Client: The target is a bacterial polymerase beta nucleotidyltransferase domain-containing protein: MISVSEGQLKIILDIIREFVPHCEVRAFGSRYKWTAKVYSDLDLSIEGEDKLDWTLMENIQEAFQESDLPFRVDILDWNAISPEFKKVIEQGYEVIYTA

The starting nanobody is: EVQLLESGGGEVQPGGSLRLSCAASGFPIRRMLMSWYRQAPGKQREWVSTILSRGSTYYAESVKGRFTISRDNAKNTLYLQMSSLRAEDTAVYYCAAENRFGGPGTSSDSEGEEYWGQGTLVTVKP

Here is the predicted structure of the unmutated complex.
Amino acid sequence: MISVSEGQLKIILDIIREFVPHCEVRAFGSRYKWTAKVYSDLDLSIEGEDKLDWTLMENIQEAFQESDLPFRVDILDWNAISPEFKKVIEQGYEVIYTA
Amino acid sequence: EVQLLESGGGEVQPGGSLRLSCAASGFPIRRMLMSWYRQAPGKQREWVSTILSRGSTYYAESVKGRFTISRDNAKNTLYLQMSSLRAEDTAVYYCAAENRFGGPGTSSDSEGEEYWGQGTLVTVKP
Repeated sequence: MISVSEGQLKIILDIIREFVPHCEVRAFGSRYKWTAKVYSDLDLSIEGEDKLDWTLMENIQEAFQESDLPFRVDILDWNAISPEFKKVIEQGYEVIYTA
Repeated sequence: EVQLLESGGGEVQPGGSLRLSCAASGFPIRRMLMSWYRQAPGKQREWVSTILSRGSTYYAESVKGRFTISRDNAKNTLYLQMSSLRAEDTAVYYCAAENRFGGPGTSSDSEGEEYWGQGTLVTVKP
């Protein structure tokens, strides 16, 4: 369970279901490790079958920014990031959503 | 054309500090995943630190607590503040930029999606 409230998780999952219902979404970083401060960012990796559309990812970022979450959400496309950074994510993550 | 230019390297005594800069041109760094890597003589290139577009920072265990990655979006420049330097930090340090998303056009092909600087040498004397 990532370090967010039940209400915050609902907001996160509602956005994911609206925009990327067919993807696997992983949370990593401080909110996964329970080292987060109150306003630490939430870092998410989104994996579709192929690289996701540029405009879709911008719309997801905007949806998180417009939400009632008290922290920023950073999103990455798993299929667009380097193998080196994938290794960072693979050191610790939780799947929060799968199609 | 996309360019990344590192600077700020040099010789330093153990326990000293240096600040590396990476000036980017041809793209806004605020939209990219920005990283520092280093390569010591005879060793493989290793990841040092990454800053995400919204500001989350990540560090290799070997540098955590001693190095700080940051950026100035207005100057389009990435920084690495290094302190408490040790002999094992001696390496050529590289700035790298990569897309968070697939890009427009030939984005299904990852060619041109990752950019590297030429590197700046940091030498920590024994």

Where do they meet?

Consultant: The structures and effects on binding here are all inferred by computation, not observed. Numbering is sequential along each chain, not by an antibody scheme.

The binder's CDR2 meets the target's acidic Asp43 and Asp74 and nonpolar Phe28 and Phe85. CDR3 reaches the target's Ile75 to Asp77 strand and the helix bearing Trp54, while the framework covers target Glu84 and Val88.

Client: What about Gly55Phe, Phe101His and Ser110Tyr together?

Consultant: Binder Phe101 rests against target Trp54, Met57, Glu58 and Ile75; the other two only graze the surface. The combination is predicted to be harmless but no help, so the parent sequence stays. His101 keeps only Trp54 and Met57, Phe55 reaches target Tyr39, and Tyr110 makes no lasting contact. Gains and losses may cancel.

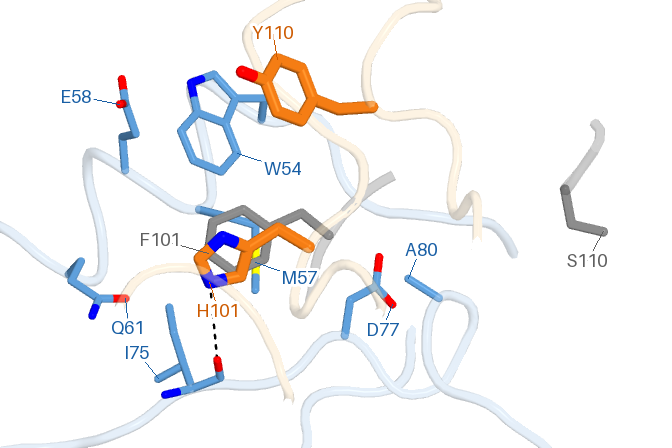
Phe101His and Ser110Tyr with target Trp54 and Met57; old side chains are gray, new ones orange and target residues blue. The close-ups each come from a single predicted structure, whose polar contacts are dashed; the discussion ignores those that don't recur across predictions.

Client: And Arg54Phe?

Consultant: In CDR2, Arg54 lies against target Gln61, Arg72 and Asp74. This candidate is more likely to bind, by the model, and becomes the parent sequence. Phe54 keeps those neighbors, adding target Val73 and a backbone hydrogen bond to Arg72. A neutral ring probably covers this strand better, without placing a positive charge beside another.

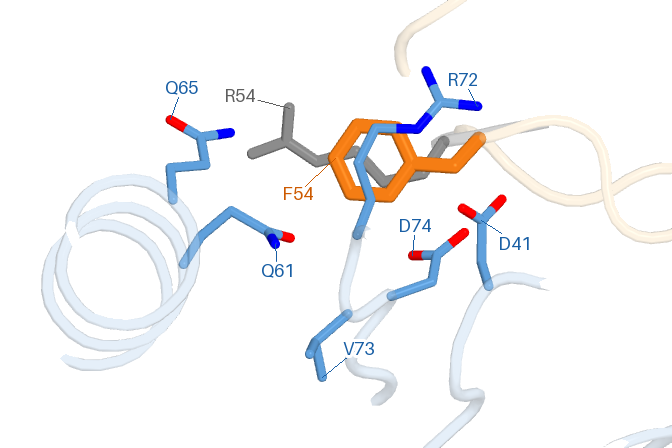
Arg54Phe with target Gln61, Arg72, Val73 and Asp74.

Client: What does Arg100Pro do?

Consultant: In CDR3, Arg100 forms a salt bridge with target Asp74, hydrogen-bonds to Gln61, Ile75 and Asp77, and touches Leu76. The swap is predicted to be helpful and is kept. Proline retains only the Leu76 contact and the backbone bond to Asp77, while binder Phe101 gains target Ile75. Stiffening the loop may outweigh the lost bonds.

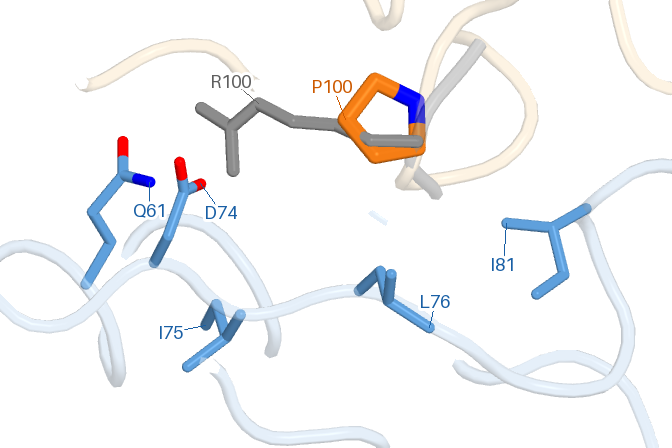
Arg100Pro with target Asp74, Ile75 and Leu76.

Client: Suppose we combine Leu33Phe, Phe54Pro and Phe101Arg?

Consultant: Leu33, in CDR1, touches target Phe85, while the binder's two phenylalanines cover the Asp74 strand and Trp54 helix. By the model, this candidate is far less likely to bind, and it is dropped. No reliable arrangement of the complex emerges. Losing both rings could be responsible, but no swap can be singled out.

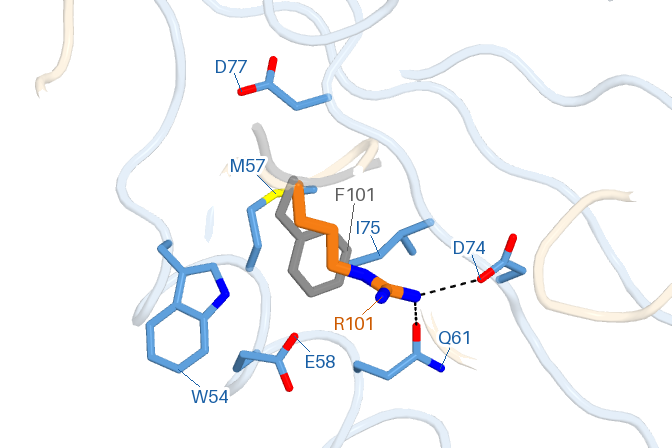
Phe101Arg with target Trp54, Met57 and Glu58.

Client: How about Phe101Trp?

Consultant: Phe101 sits among target Trp54, Met57, Glu58, Gln61 and Ile75. Tryptophan is predicted to be helpful and joins the parent sequence. It keeps those contacts and hydrogen-bonds to Ile75's backbone, while the binder backbone at 101 and 102 bonds to Trp54. The indole seems to suit this spot by offering both a broad face and an NH donor.

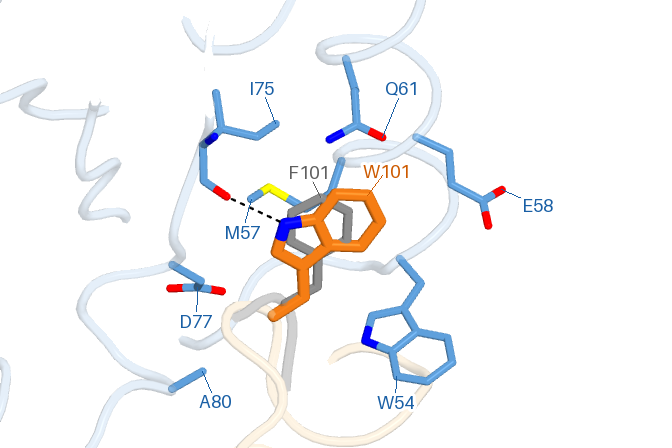
Phe101Trp with target Trp54, Met57 and Ile75.

Client: And Phe54Asn?

Consultant: Phe54 now covers target Asp41, Arg72, Val73 and Asp74. The swap is predicted to be very harmful, so phenylalanine stays. Asparagine gains a hydrogen bond to target Asp43 but loses Arg72, Val73 and the backbone bonds to that strand. It is probably too small and polar to lie across the patch.

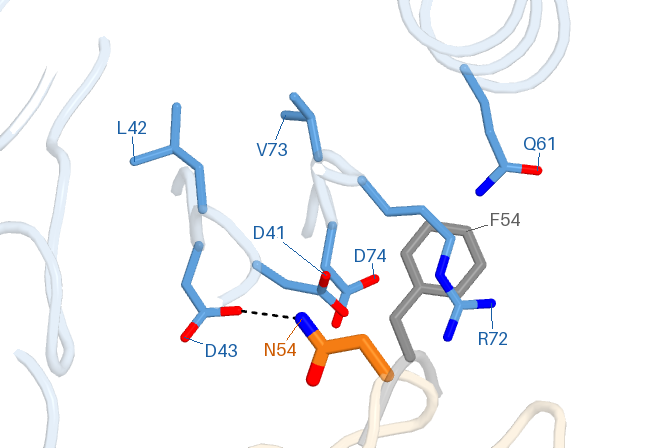
Phe54Asn with target Asp41, Asp43, Arg72 and Asp74.

Client: What of Leu33Lys, Gly103Tyr and Gly105Trp?

Consultant: Leu33 meets target Phe85, and both CDR3 glycines bond through their backbones to target Lys51. The candidate is much less likely to bind, by the model, and is set aside. Tyr103 reaches target Leu52, Trp54 and Ala80, but both Lys51 bonds vanish and Lys33 hardly meets Phe85. Charge beside that ring, or bulk in a glycine-rich loop, may be the cost.

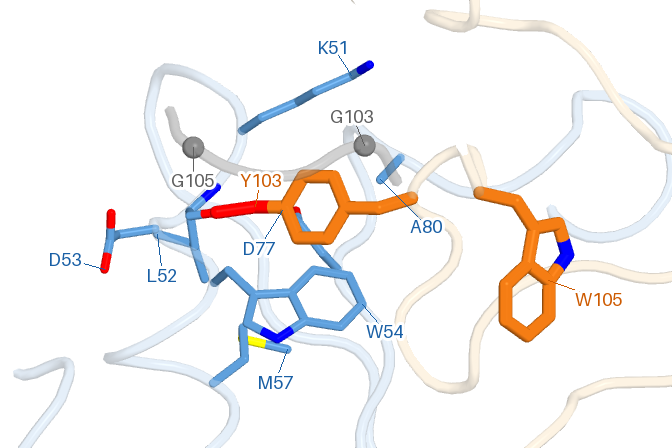
Gly103Tyr and Gly105Trp with target Lys51, Leu52 and Trp54.

Client: How do Phe54Tyr, Ser56Gly and Pro104Gly fare?

Consultant: Phe54 covers the target's Asp74 strand, Ser56 hydrogen-bonds to its Asp43, and Pro104 leans on its Trp54. Together the swaps are predicted to be harmful, and none is kept. Tyr54 preserves the ring's packing and bonds to target Gln65, but both glycines nearly lose their partners, which may explain the decline.

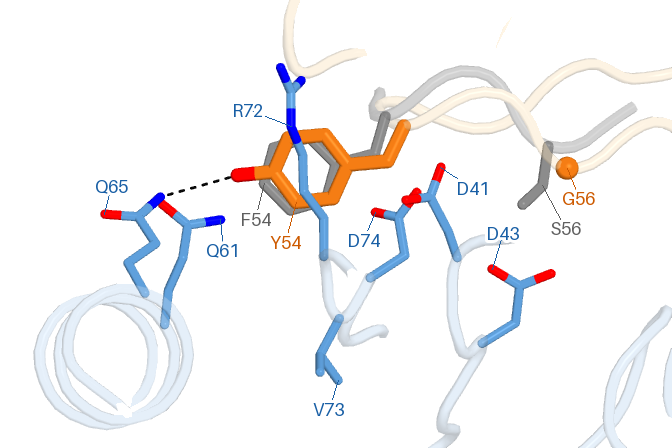
Phe54Tyr and Ser56Gly with target Asp43, Gln65 and Asp74.

Client: What about Arg31Lys?

Consultant: Arg31, in CDR1, just brushes target Gln61. Lysine is predicted to be harmless, without benefit, so the parent sequence stands. It finds no steady partner, suggesting a peripheral position.

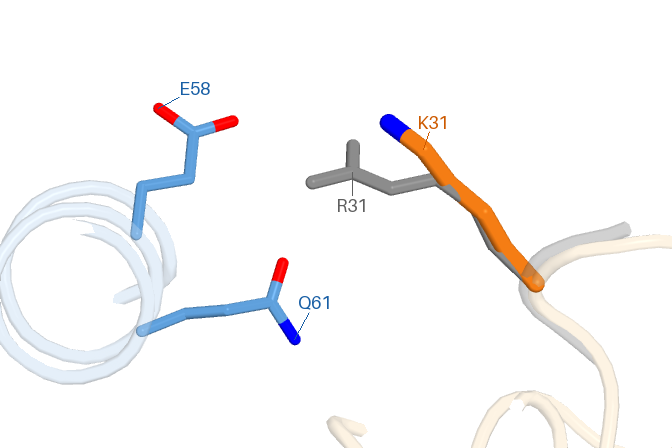
Arg31Lys with target Glu58 and Gln61.

Client: And Phe54Leu?

Consultant: This replaces the ring over target Asp41 and Arg72 to Asp74. The candidate is about as likely to bind, by the model, and Phe54 remains. Leucine misses Val73 but holds the other contacts, including the backbone bonds. Nonpolar bulk apparently matters more here than aromaticity.

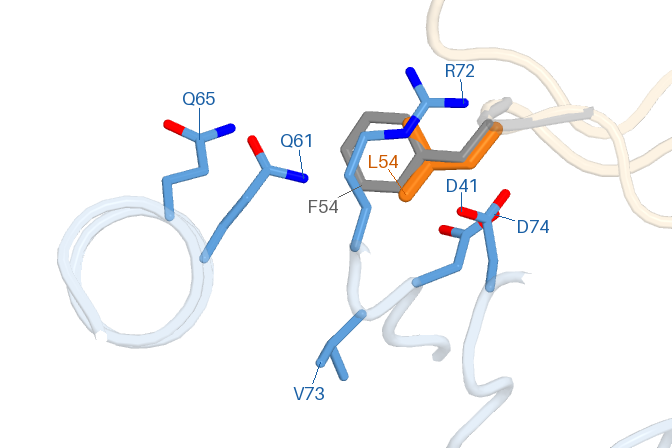
Phe54Leu with target Asp41, Arg72, Val73 and Asp74.

Client: What happens with Leu52Asn?

Consultant: Leu52, in CDR2, nestles among target Phe28, Asp43, Leu76 and Phe85. Replacing it is predicted to be strongly harmful, so leucine stays. Asparagine turns to bond with target Asp74, and binder residues 53, 54 and 56 lose hydrogen bonds. Leucine likely acts as a hydrophobic anchor that positions the loop.

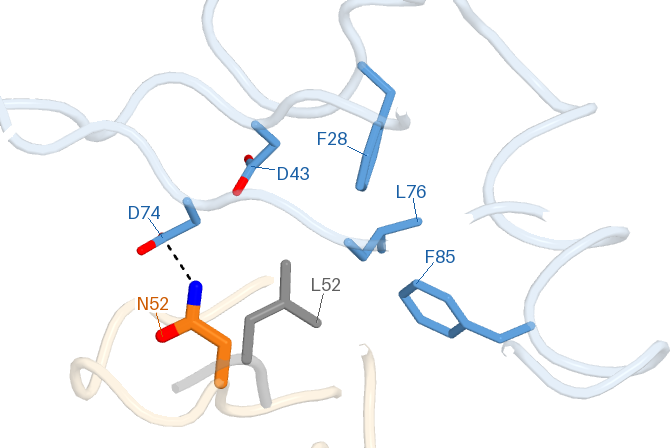
Leu52Asn with target Phe28, Asp74, Leu76 and Phe85.

Client: And Leu33Asp with Thr106Ala and Glu114Arg?

Consultant: Leu33 contacts target Phe85; in CDR3, Thr106 skims target Lys51 and Glu114 sits near the target's like-charged Glu84. By the model, the candidate is far less likely to bind, and it is discarded. Its placement is too uncertain to read contacts. Burying aspartate beside Phe85 might outweigh any relief of repulsion.

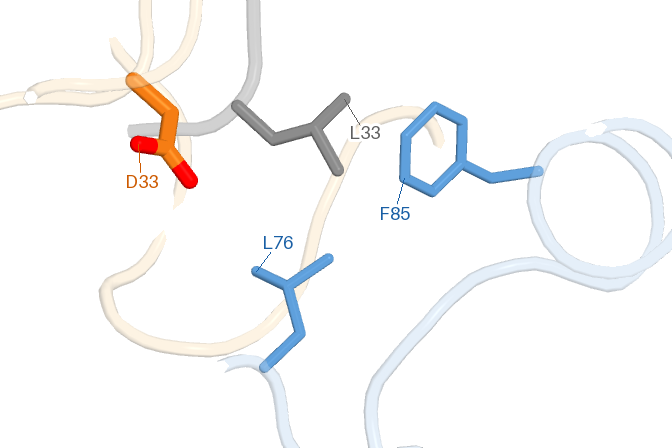
Leu33Asp with target Leu76 and Phe85.

Client: What about Leu33Val, Pro100Arg and Gly103Tyr?

Consultant: On the target, Leu33 meets Phe85, Pro100 meets Leu76 and Asp77, and Gly103 bonds to Lys51. This set is predicted to be very harmful, leaving the parent sequence unchanged. All those pairings disappear, and Arg100 ends up beside the target's positive Lys51. The binder seems to shift, though which swap drives that is unclear.

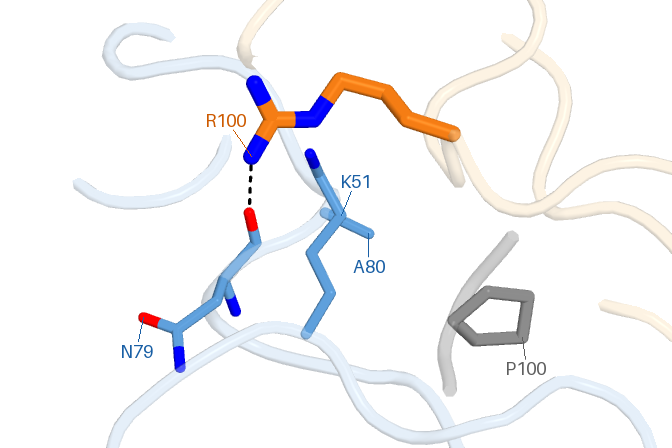
Pro100Arg with target Lys51, Asn79 and Ala80, the old binder laid onto the new pose.

Client: And Arg31His?

Consultant: Arg31 has only its glancing contact with target Gln61. The swap is predicted to be neutral and is not adopted. Histidine makes no persistent contact, again suggesting this position contributes little.

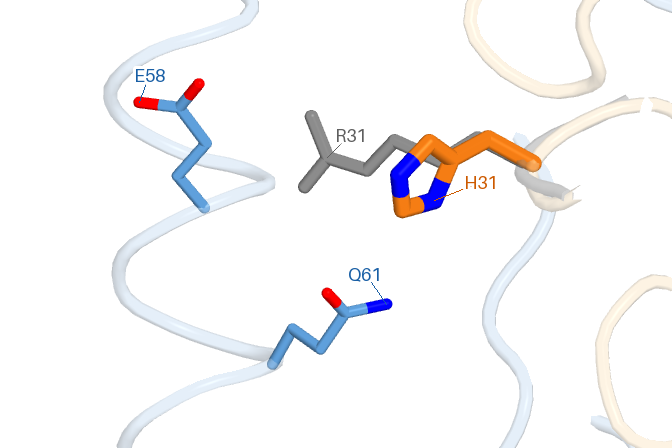
Arg31His with target Glu58 and Gln61.

Client: How about Arg31Tyr, Ser53Phe and Asn99Ile?

Consultant: Ser53, in CDR2, hydrogen-bonds to target Asp74; Arg31 grazes target Gln61, and Asn99 grazes target Trp54 and Ala80. This candidate is much less likely to bind, by the model, and is dropped. It has no dependable pose. A bulky ring unable to hydrogen-bond to Asp74 is one possible cause, though the swaps are not separated.

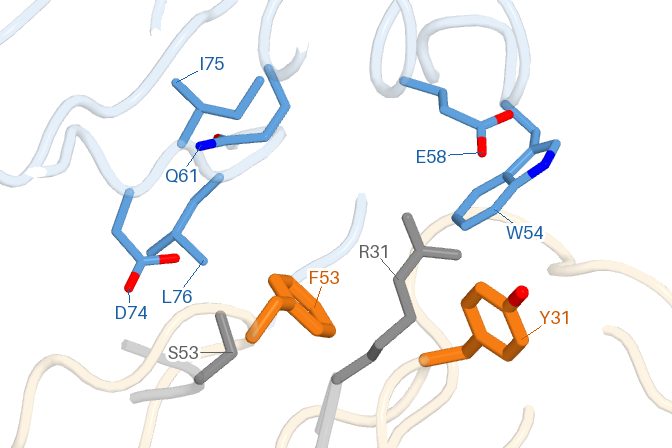
Ser53Phe and Arg31Tyr with target Gln61 and Asp74.

Client: And Ser53Arg, Asp109Gly and Glu113Ile?

Consultant: Ser53 bonds to target Asp74, while the two CDR3 acids have no regular partner. The combination is predicted to be helpful and is carried forward. Arg53 forms a salt bridge with Asp74 and a hydrogen bond to target Gln61, though Phe54 loses its backbone bond to Asp74. Ile113 meets target Ser82, binder Gly112 pairs backbones with target Ala80, and Gly109 stays free. Charge pairing and wider CDR3 contact may both contribute.

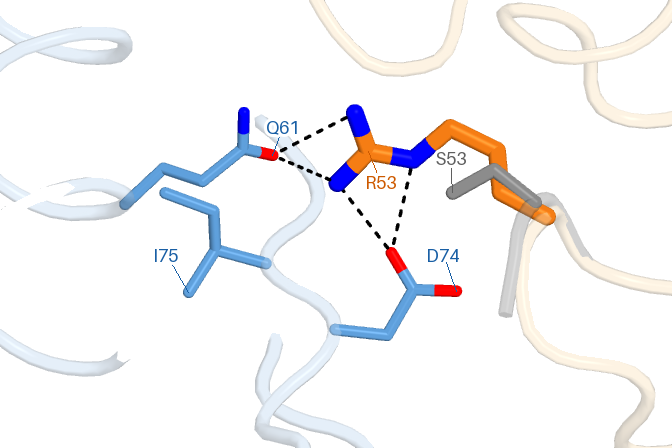
Ser53Arg with target Gln61, Asp74 and Ile75.

Client: Which design is best overall?

Consultant: The one carrying Ser53Arg, Arg54Phe, Arg100Pro, Phe101Trp, Asp109Gly and Glu113Ile. By the model, it is far more likely to bind than the starting nanobody, with a confidently predicted interface.

Its sequence is: EVQLLESGGGEVQPGGSLRLSCAASGFPIRRMLMSWYRQAPGKQREWVSTILRFGSTYYAESVKGRFTISRDNAKNTLYLQMSSLRAEDTAVYYCAAENPWGGPGTSSGSEGIEYWGQGTLVTVKP

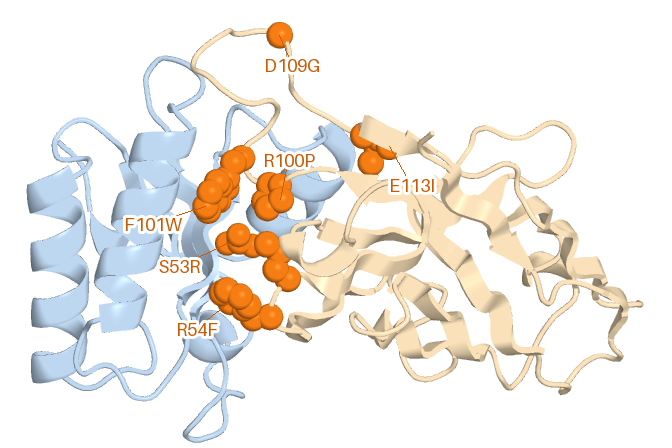
The whole final complex, target pale blue and binder pale orange, with changed side chains as orange spheres.

Client: So what does this target want from a binder?

Consultant: The predictions favor nonpolar anchors bordered by hydrogen bonds. Single swaps support leucine at binder position 52 against target Phe28 and Phe85, phenylalanine or leucine at 54 over the Asp74 strand, proline at 100 beside target Leu76, and tryptophan at 101 against the Trp54 helix.

Combined swaps suggest, less firmly, keeping binder Leu33, Ser56 and the Gly103 to Gly105 stretch, with Arg53 facing target Asp74 and Ile113 against target Ser82. Binder position 31 appears tolerant. Avoid small polar residues such as asparagine at 52 or 54, and be wary of charge at 33 or bulk at 103 and 105. In these predictions, a new hydrogen bond does not repay a lost hydrophobic anchor.